A binder for the anti-sigma F factor antagonist of Treponema primitia has to cover a hydrophobic patch bordered by polar and charged groups. Burying the patch releases water, but any polar group covered along with it needs a new partner.

The target sequence is: MEILEVQSGTKLVLFIKGRLDANEGDLLQKRFKQIKIMTTDLTLDLSELKFLSSAGIRVIITIMKEMNAKKGTFAISKISPEVREIFNVVGLIDLFVQDEKYVIVVKEKTEKKAVLTISGNPDLKSGRDLSDHIKELQAQGITEFVLDMSGITTTTPKFEEKLIEIEKETEKKSKLTVLRPPEPPPIVPL

The starting design, a 64-residue minibinder, is: SAEARLAFAVELIFDLFRNFPELRSPEDRRLIRRVRRRAAERKDAGDREFFQSALRRFFAILFQ

Modelled complex:
């Protein structure tokens, strides 16, 4: 088991890789006891977790209970296919996991140009994530961007407002081309 | 396999019951006896729904 910790203030994401069984569960719980003192919002990313035992699930539930008891938040952002199978078997998929409403992918990248796609049902969070991706690529020397939005099935007013801001800020230092679907997607509230 | 999936669900039910004192009400103890009985009978798809329902009850208690 490998754990990567990404922290921003009191918000923490744990990326758990490899195996989570009884032995690795004890290690995770021991590390969590140290982390929880300063953590208000905990997210688990299980996208690279290849094995999850019943004891591993019990440890995850223990962590969730402790976060809830201190009135923090707990979520599982992503799961591997192997973990998804297990959650489906035990009937927990809808209780713990929110499927991502949107997907952002760096489809192509050269020395100076990047093509990004955004698909699904973007909201304000996706606007912030898109902005962060663009800023990171600008720091790497990318000066030309194509934003392919042809895969969007619905959108929100807050994403569209954020997109206007993103276009203005990106064009200060870069060339940006936005590829929109031929028919505008439905706008859902919020 | 279907049998392996049911065995995993049953194993988790017992693990939760053993490790969380909130799951030891008289109603939960009766549920555990029913789970043990149903697991021994080795019935098919109706057992999957029963075991998942037991897990949902336990999770509802634990998540409070």
């Amino acid at each position: 088991m490998e754990i990567l910790e990404v922290q921003s203030g009191t918000k923490l994401v744990l990326f758990i890789k490899g195996r989570l069984d009884a032995n690795e569960g004890d290690l995770l719980q021991k590390r969590f006891k140290q982390i929880k003192i300063m953590t208000t919002d905990l997210t688990l990313d299980l996208s690279e977790l290849k094995f999850l035992s019943s004891a591993g699930i019990r440890v995850i539930i223990t962590i969730m209970k402790e976060m809830n008891a201190k009135k923090g938040t707990f979520a599982i952002s992503k799961i591997s296919p192997e973990v998804r199978e297990i959650f489906n078997v035990v009937g927990l998929i809808d209780l713990f996991v929110q499927d991502e409403k949107y997907v952002i992918v760096v489809k192509e990248k050269t020395e100076k140009k990047a093509v990004l796609t955004i698909s699904g049902n973007p909201d304000l969070k996706s606007g912030r994530d898109l902005s962060d991706h663009i800023k990171e690529l600008q720091a790497q020397g990318i000066t030309e961007f194509v934003l392919d939005m042809s895969g969007i099935t619905t959108t929100t007013p807050k994403f569209e407002e954020k997109l206007i801001e993103i276009e203005k800020e990106t064009e200060k230092k870069s060339k940006l081309t936005v590829l929109r679907p031929p028919e505008p997607p439905p706008i859902v509230p919020l | 396999s279907a049998e392996a999936r049911l065995a995993f669900a049953v194993e988790l039910i017992f693990d939760l019951f053993r490790n969380f004192p909130e799951l030891r009400s008289p109603e939960d103890r009766r549920l555990i006896r029913r789970v043990r009985r149903r697991a021994a009978e080795r019935k098919d798809a109706g057992d999957r729904e029963f075991f998942q329902s037991a897990l949902r009850r336990f999770f509802a208690i634990l998540f409070q």

All structures and binding effects here are model predictions, and experiments might show otherwise.

From binder helix 1, F8 and L12 lie against target S54, I57 and V90, while R5 pairs with target E85. The following loop brings binder F20 and E22 to target K65. From helix 3, binder L55, F59, L62 and F63 cover target I61, M64, V90, L92 and L95. Each variant is made from the best design so far, called the working design.

## Variant 1

The binder mutations are E to Q at position 22, L to F at position 55 and R to N at position 56. Together they seem to hurt predicted binding badly. In the loop, Q22 loses the salt bridge to target K65. In helix 3, F55 reaches target L92 as well as V90, N56 finds no lasting partner, and nearby F59 leaves target I61. Lost charge pairing or crowding could be responsible, but the effects cannot be separated. The starting design is kept.

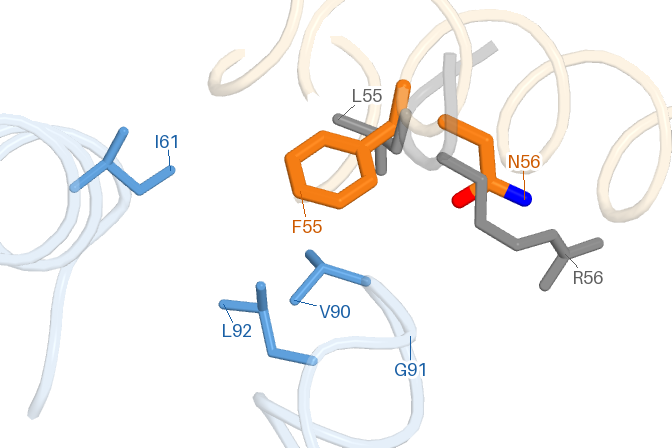
Binder mutations L to F at 55 and R to N at 56 (old side chains gray, new orange) appear with target I61, V90, G91 and L92 (blue). Throughout, dashed lines are the polar contacts of just the one model drawn; a bond that most other predictions lack is treated as absent in the text.

## Variant 2

In the model, F to T at position 63 appears to boost binding. Near the end of binder helix 3, threonine keeps the contact with target M64 and adds a backbone hydrogen bond to target N68. Binder R56 gains a salt bridge to target D94 and a hydrogen bond to the backbone of target G91, while binder D15 settles against target R58. The benefit may therefore be spread across the interface. T63 enters the working design.

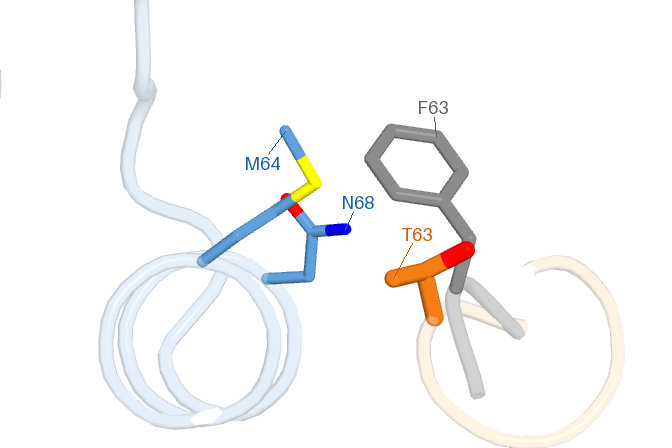
F to T at binder position 63 is shown with target M64 and N68.

## Variant 3

Carrying F to L at position 59, the binder is predicted to underperform the working design. From helix 3, the phenylalanine ring spans target I61, M64, L92, L95 and F96. Leucine no longer reaches M64 or L95, suggesting that this hollow needs a larger side chain to fill it. F59 stays.

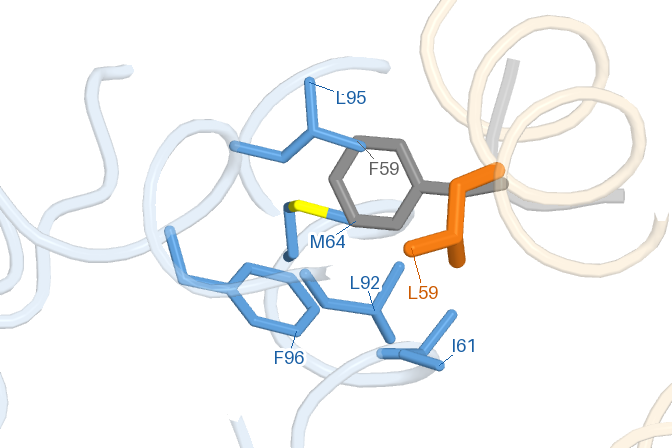
F to L at binder position 59 is shown among target I61, M64, L92, L95 and F96.

## Variant 4

Helix 1 receives A to L at position 9, L to R at position 12 and D to S at position 15. The combination seems to hurt modelled binding severely, and the binder cannot be placed reliably. Previously, binder A9 grazed target V89 and V90, L12 lay against target S54, I57 and V90, and D15 formed a salt bridge with target R58. Putting a charge in the hydrophobic site of L12 is one plausible cost. None is retained.

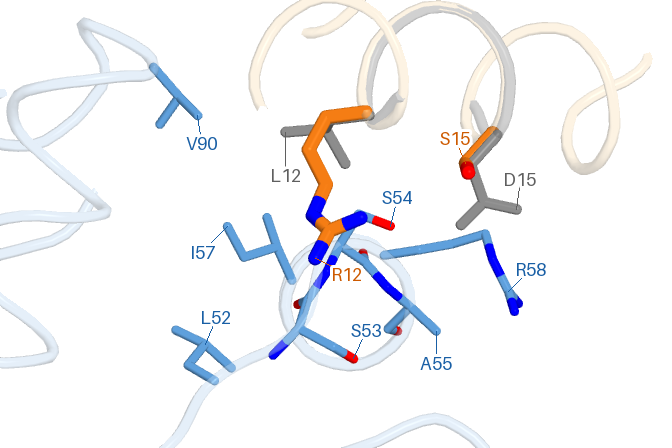
Binder mutations L to R at 12 and D to S at 15 are laid onto the earlier pose, near target S54, I57, R58 and V90.

## Variant 5

Q to M at position 52 appears to compromise predicted binding. In binder helix 3, the glutamine hydrogen bonds to the backbone of target N88 and V89. Methionine rests on target V89 and V90 but has no amide to replace those bonds, and binder R56 also loses its bond to target G91. This stretch of backbone probably needs a polar partner, and Q52 is kept.

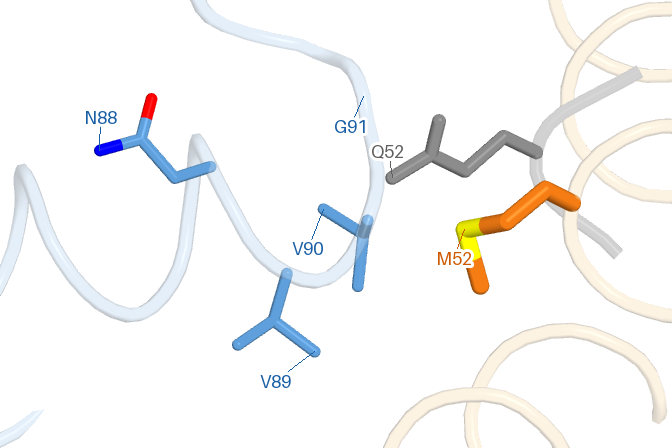
Q to M at binder position 52 is shown beside target N88, V89, V90 and G91.

## Variant 6

With A to G at position 9, D to S at position 15 and F to R at position 20, the binder is expected to fall far short of the working design. No dependable complex emerges, so only the old contacts offer clues. Binder D15 paired with target R58, and F20 in the loop rested on target R58 and T62. Removing an acid and adding a base there could repel R58, while glycine may loosen helix 1. The variant is discarded.

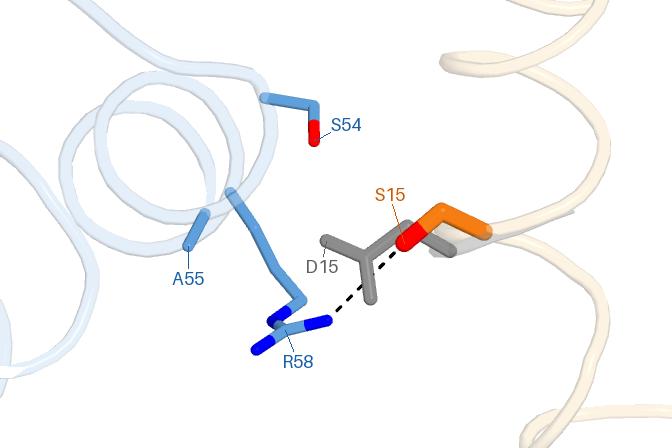
D to S at binder position 15 is shown with target S54, A55 and R58.

## Variant 7

E to F at position 22 seems to hurt computed binding greatly. This binder loop residue still touches target K65, but the salt bridge is gone. Binder L62 also leaves target I61, and binder T63 loses its bond to target N68. Packing against the lysine is apparently a poor substitute for pairing with its charge, so E22 remains.

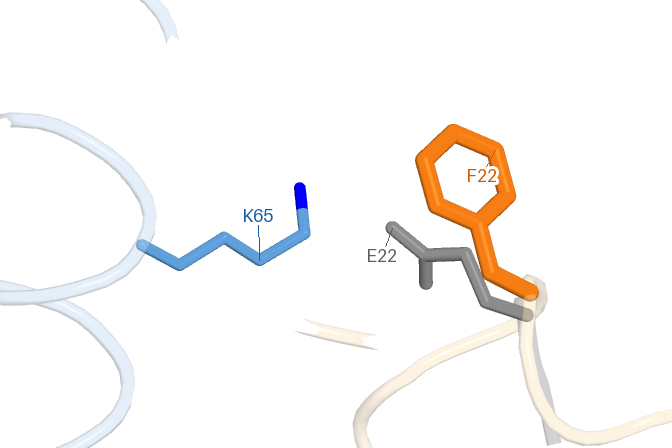
E to F at binder position 22 is shown next to target K65.

## Variant 8

This variant combines N to R at position 19, F to L at position 59 and T to R at position 63, and in the model it appears to compromise binding. Binder R19 touches target R58 as the asparagine did, but brings like charges together. Binder L59 again misses target M64. Binder R63 trades the bond to target N68 for one to the backbone of target L95. Since L59 was unfavorable alone, the roles of the arginines are uncertain. The working design is unchanged.

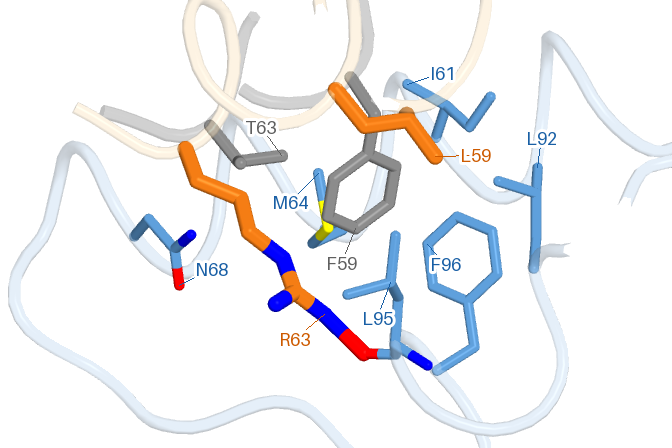
Binder mutations F to L at 59 and T to R at 63 appear with target I61, M64, N68, L92, L95 and F96.

## Variant 9

The binder carrying L to I at position 55 outperforms the working design in predicted binding. Leucine in helix 3 touched target V90, whereas isoleucine reaches both V90 and L92. The two are isomers, so the gain likely comes from shape, with the branch moved closer to the backbone. Phenylalanine also reached L92 in variant 1, but with more bulk and alongside other mutations. I55 is carried forward.

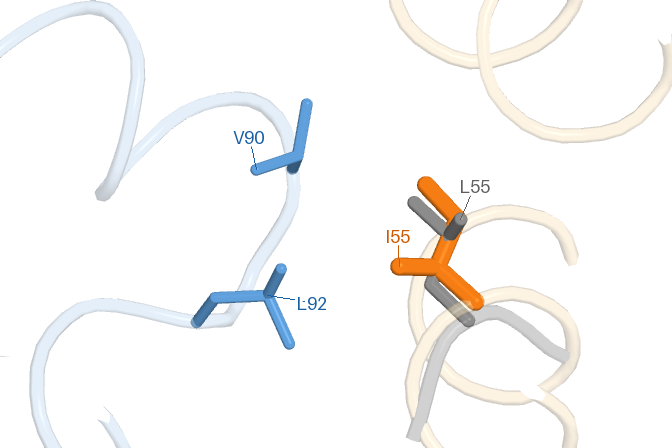
L to I at binder position 55 is shown against target V90 and L92.

## Variant 10

F to M at position 59 seems to hurt modelled binding. Methionine retains target I61, L92, L95 and F96 but, like leucine, misses M64. Binder R56 also loses its polar links to target G91 and D94. A flexible chain may seat helix 3 less securely than a flat ring does, and F59 is retained.

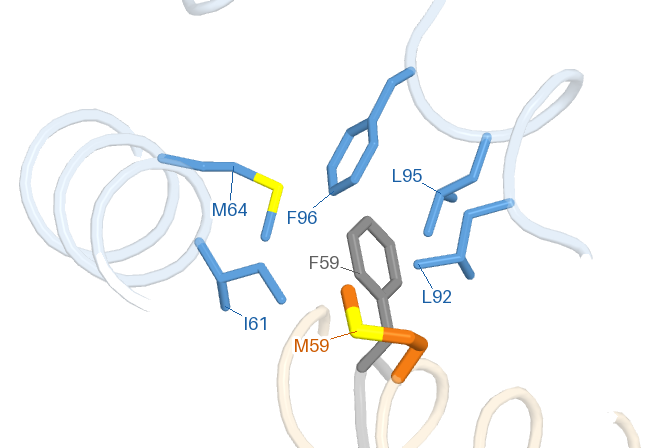
F to M at binder position 59 is drawn with target I61, M64, L92, L95 and F96.

## Variant 11

F to Y at position 59 appears to compromise predicted binding severely. Tyrosine keeps target M64 and L95 but gives up I61, L92 and F96. Its hydroxyl is costly to bury without a hydrogen bond partner and probably displaces the ring from the hydrophobic hollow. The working design keeps phenylalanine.

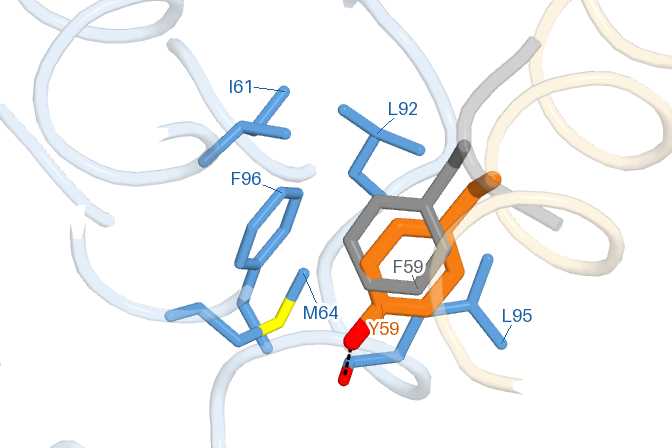
F to Y at binder position 59 appears among target I61, M64, L92, L95 and F96.

## Variant 12

With E to H at position 11, the binder is computed to underperform the working design by a wide margin. The glutamate in helix 1 lies against target S54 and hydrogen bonds to it, while histidine makes only glancing contact. The shorter, stiffer side chain may be unable to reproduce that geometry. E11 stays.

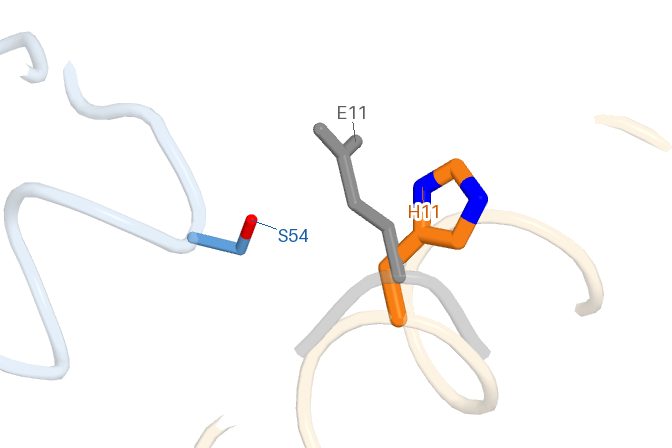
E to H at binder position 11 is shown beside target S54.

## Variant 13

D to A at position 15 seems to hurt predicted binding. The aspartate in binder helix 1 forms a salt bridge with target R58, which alanine scarcely reaches. Losing the charge pair is the simplest explanation, although binder L62 and T63 also lose their respective links to target I61 and N68. D15 is kept.

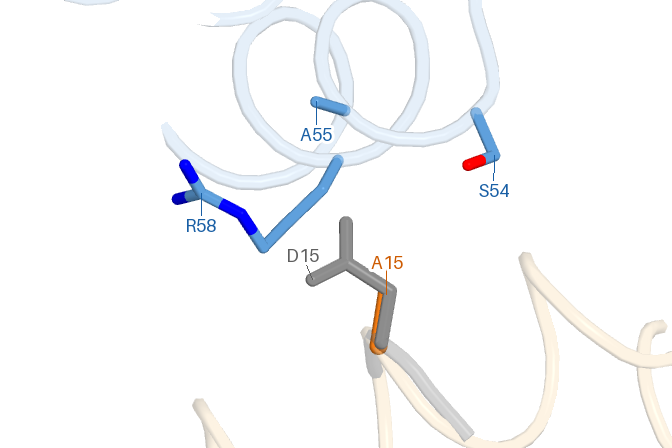
D to A at binder position 15 is drawn with target S54, A55 and R58.

## Variant 14

The mutations are F to L at position 8, A to M at position 9 and T back to F at position 63. Together they appear to boost modelled binding. Binder L8 gives up target S53 and I57 but adds V89, and binder M9 rests on target V89 and V90, which alanine only grazed. Binder F63 loses the backbone bond but now spreads over target I61, M64, K65 and N68.

Meanwhile, binder E11 leaves target S54, and binder D15 exchanges its salt bridge with target R58 for a hydrogen bond to S54. Better hydrophobic coverage may outweigh the polar losses, though no single mutation can take the credit. All three enter the working design.

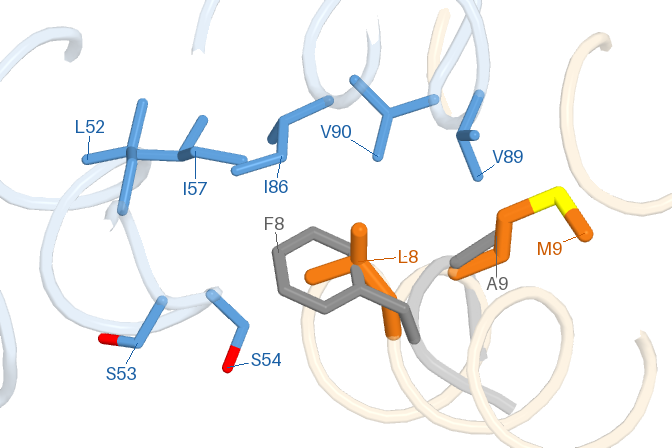
Binder mutations F to L at 8 and A to M at 9 appear with target S53, S54, I57, I86, V89 and V90.

## Variant 15

Carrying D to N at position 15, the binder is predicted to underperform the working design. Asparagine keeps the hydrogen bond to target S54 and even touches target R58, although binder L8 loses target V89. These contacts do not clearly explain the result. The acid may attract R58 even without a direct salt bridge. D15 remains.

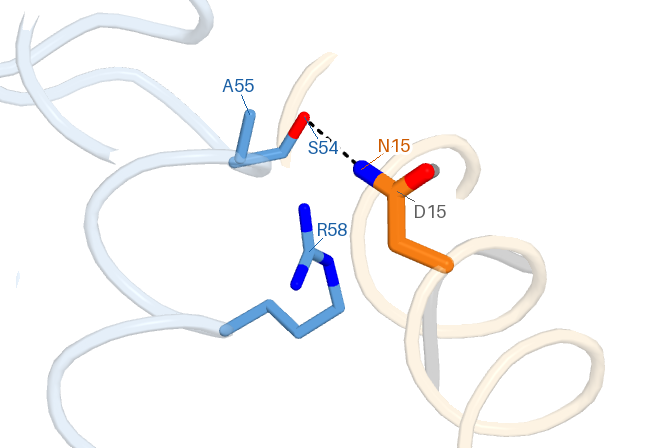
D to N at binder position 15 is shown near target S54, A55 and R58.

## Variant 16

L to F at position 12, D to K at position 15 and F to K at position 63 together seem to hurt predicted binding greatly, leaving the binder's placement uncertain. The ring may crowd target S54, I57 and V90, where leucine fitted. Binder K15 would put positive charge near target R58, and binder K63 would replace aromatic packing with a charge near target K65. Any of these could contribute, and the variant is set aside.

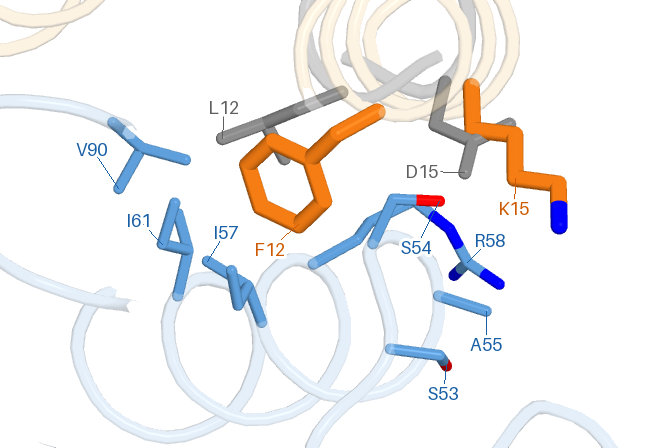
Binder mutations L to F at 12 and D to K at 15 are laid onto the earlier pose, near target S54, I57, R58, I61 and V90.

## The final design

Variant 14 is the best overall, with a confidently modelled interface and far better predicted binding than the start. It differs from the starting binder by L8, M9 and I55.

Its sequence is: SAEARLALMVELIFDLFRNFPELRSPEDRRLIRRVRRRAAERKDAGDREFFQSAIRRFFAILFQ

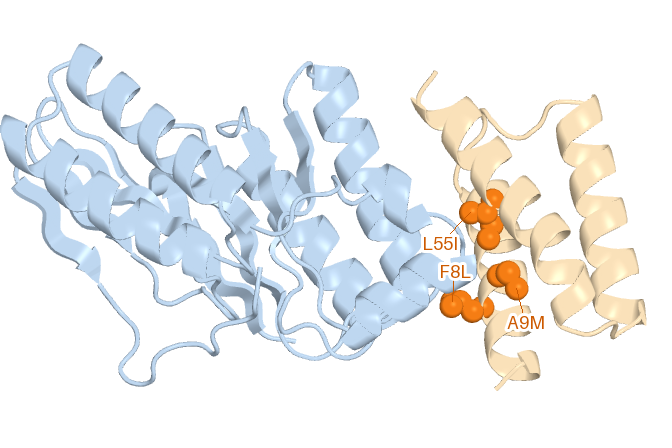
The final complex has the target in pale blue, the binder in pale orange and the side chains that differ from the start as orange spheres.

The predictions favor a closely fitted hydrophobic center. Binder L8, M9, L12 and I55 surround target V90, with L8 and M9 supported only as part of a combination. At binder position 59, phenylalanine is preferred to leucine, methionine and especially tyrosine. Position 63 may depend on context, since threonine helps alone but phenylalanine appears in the best design.

Around this center, the predictions favor acids at binder positions 15 and 22, facing target R58 and K65, and glutamine at 52 to bond with the target backbone. Glutamate is preferred to histidine at 11, although its contact is absent from the final complex. Binder R5 and R56 pair with target E85 and D94, but neither is tested alone. The changes to avoid are exchanging polar partners for hydrophobic side chains and, on the weaker evidence of combined mutations, placing charge at binder position 12 or positive groups near target R58.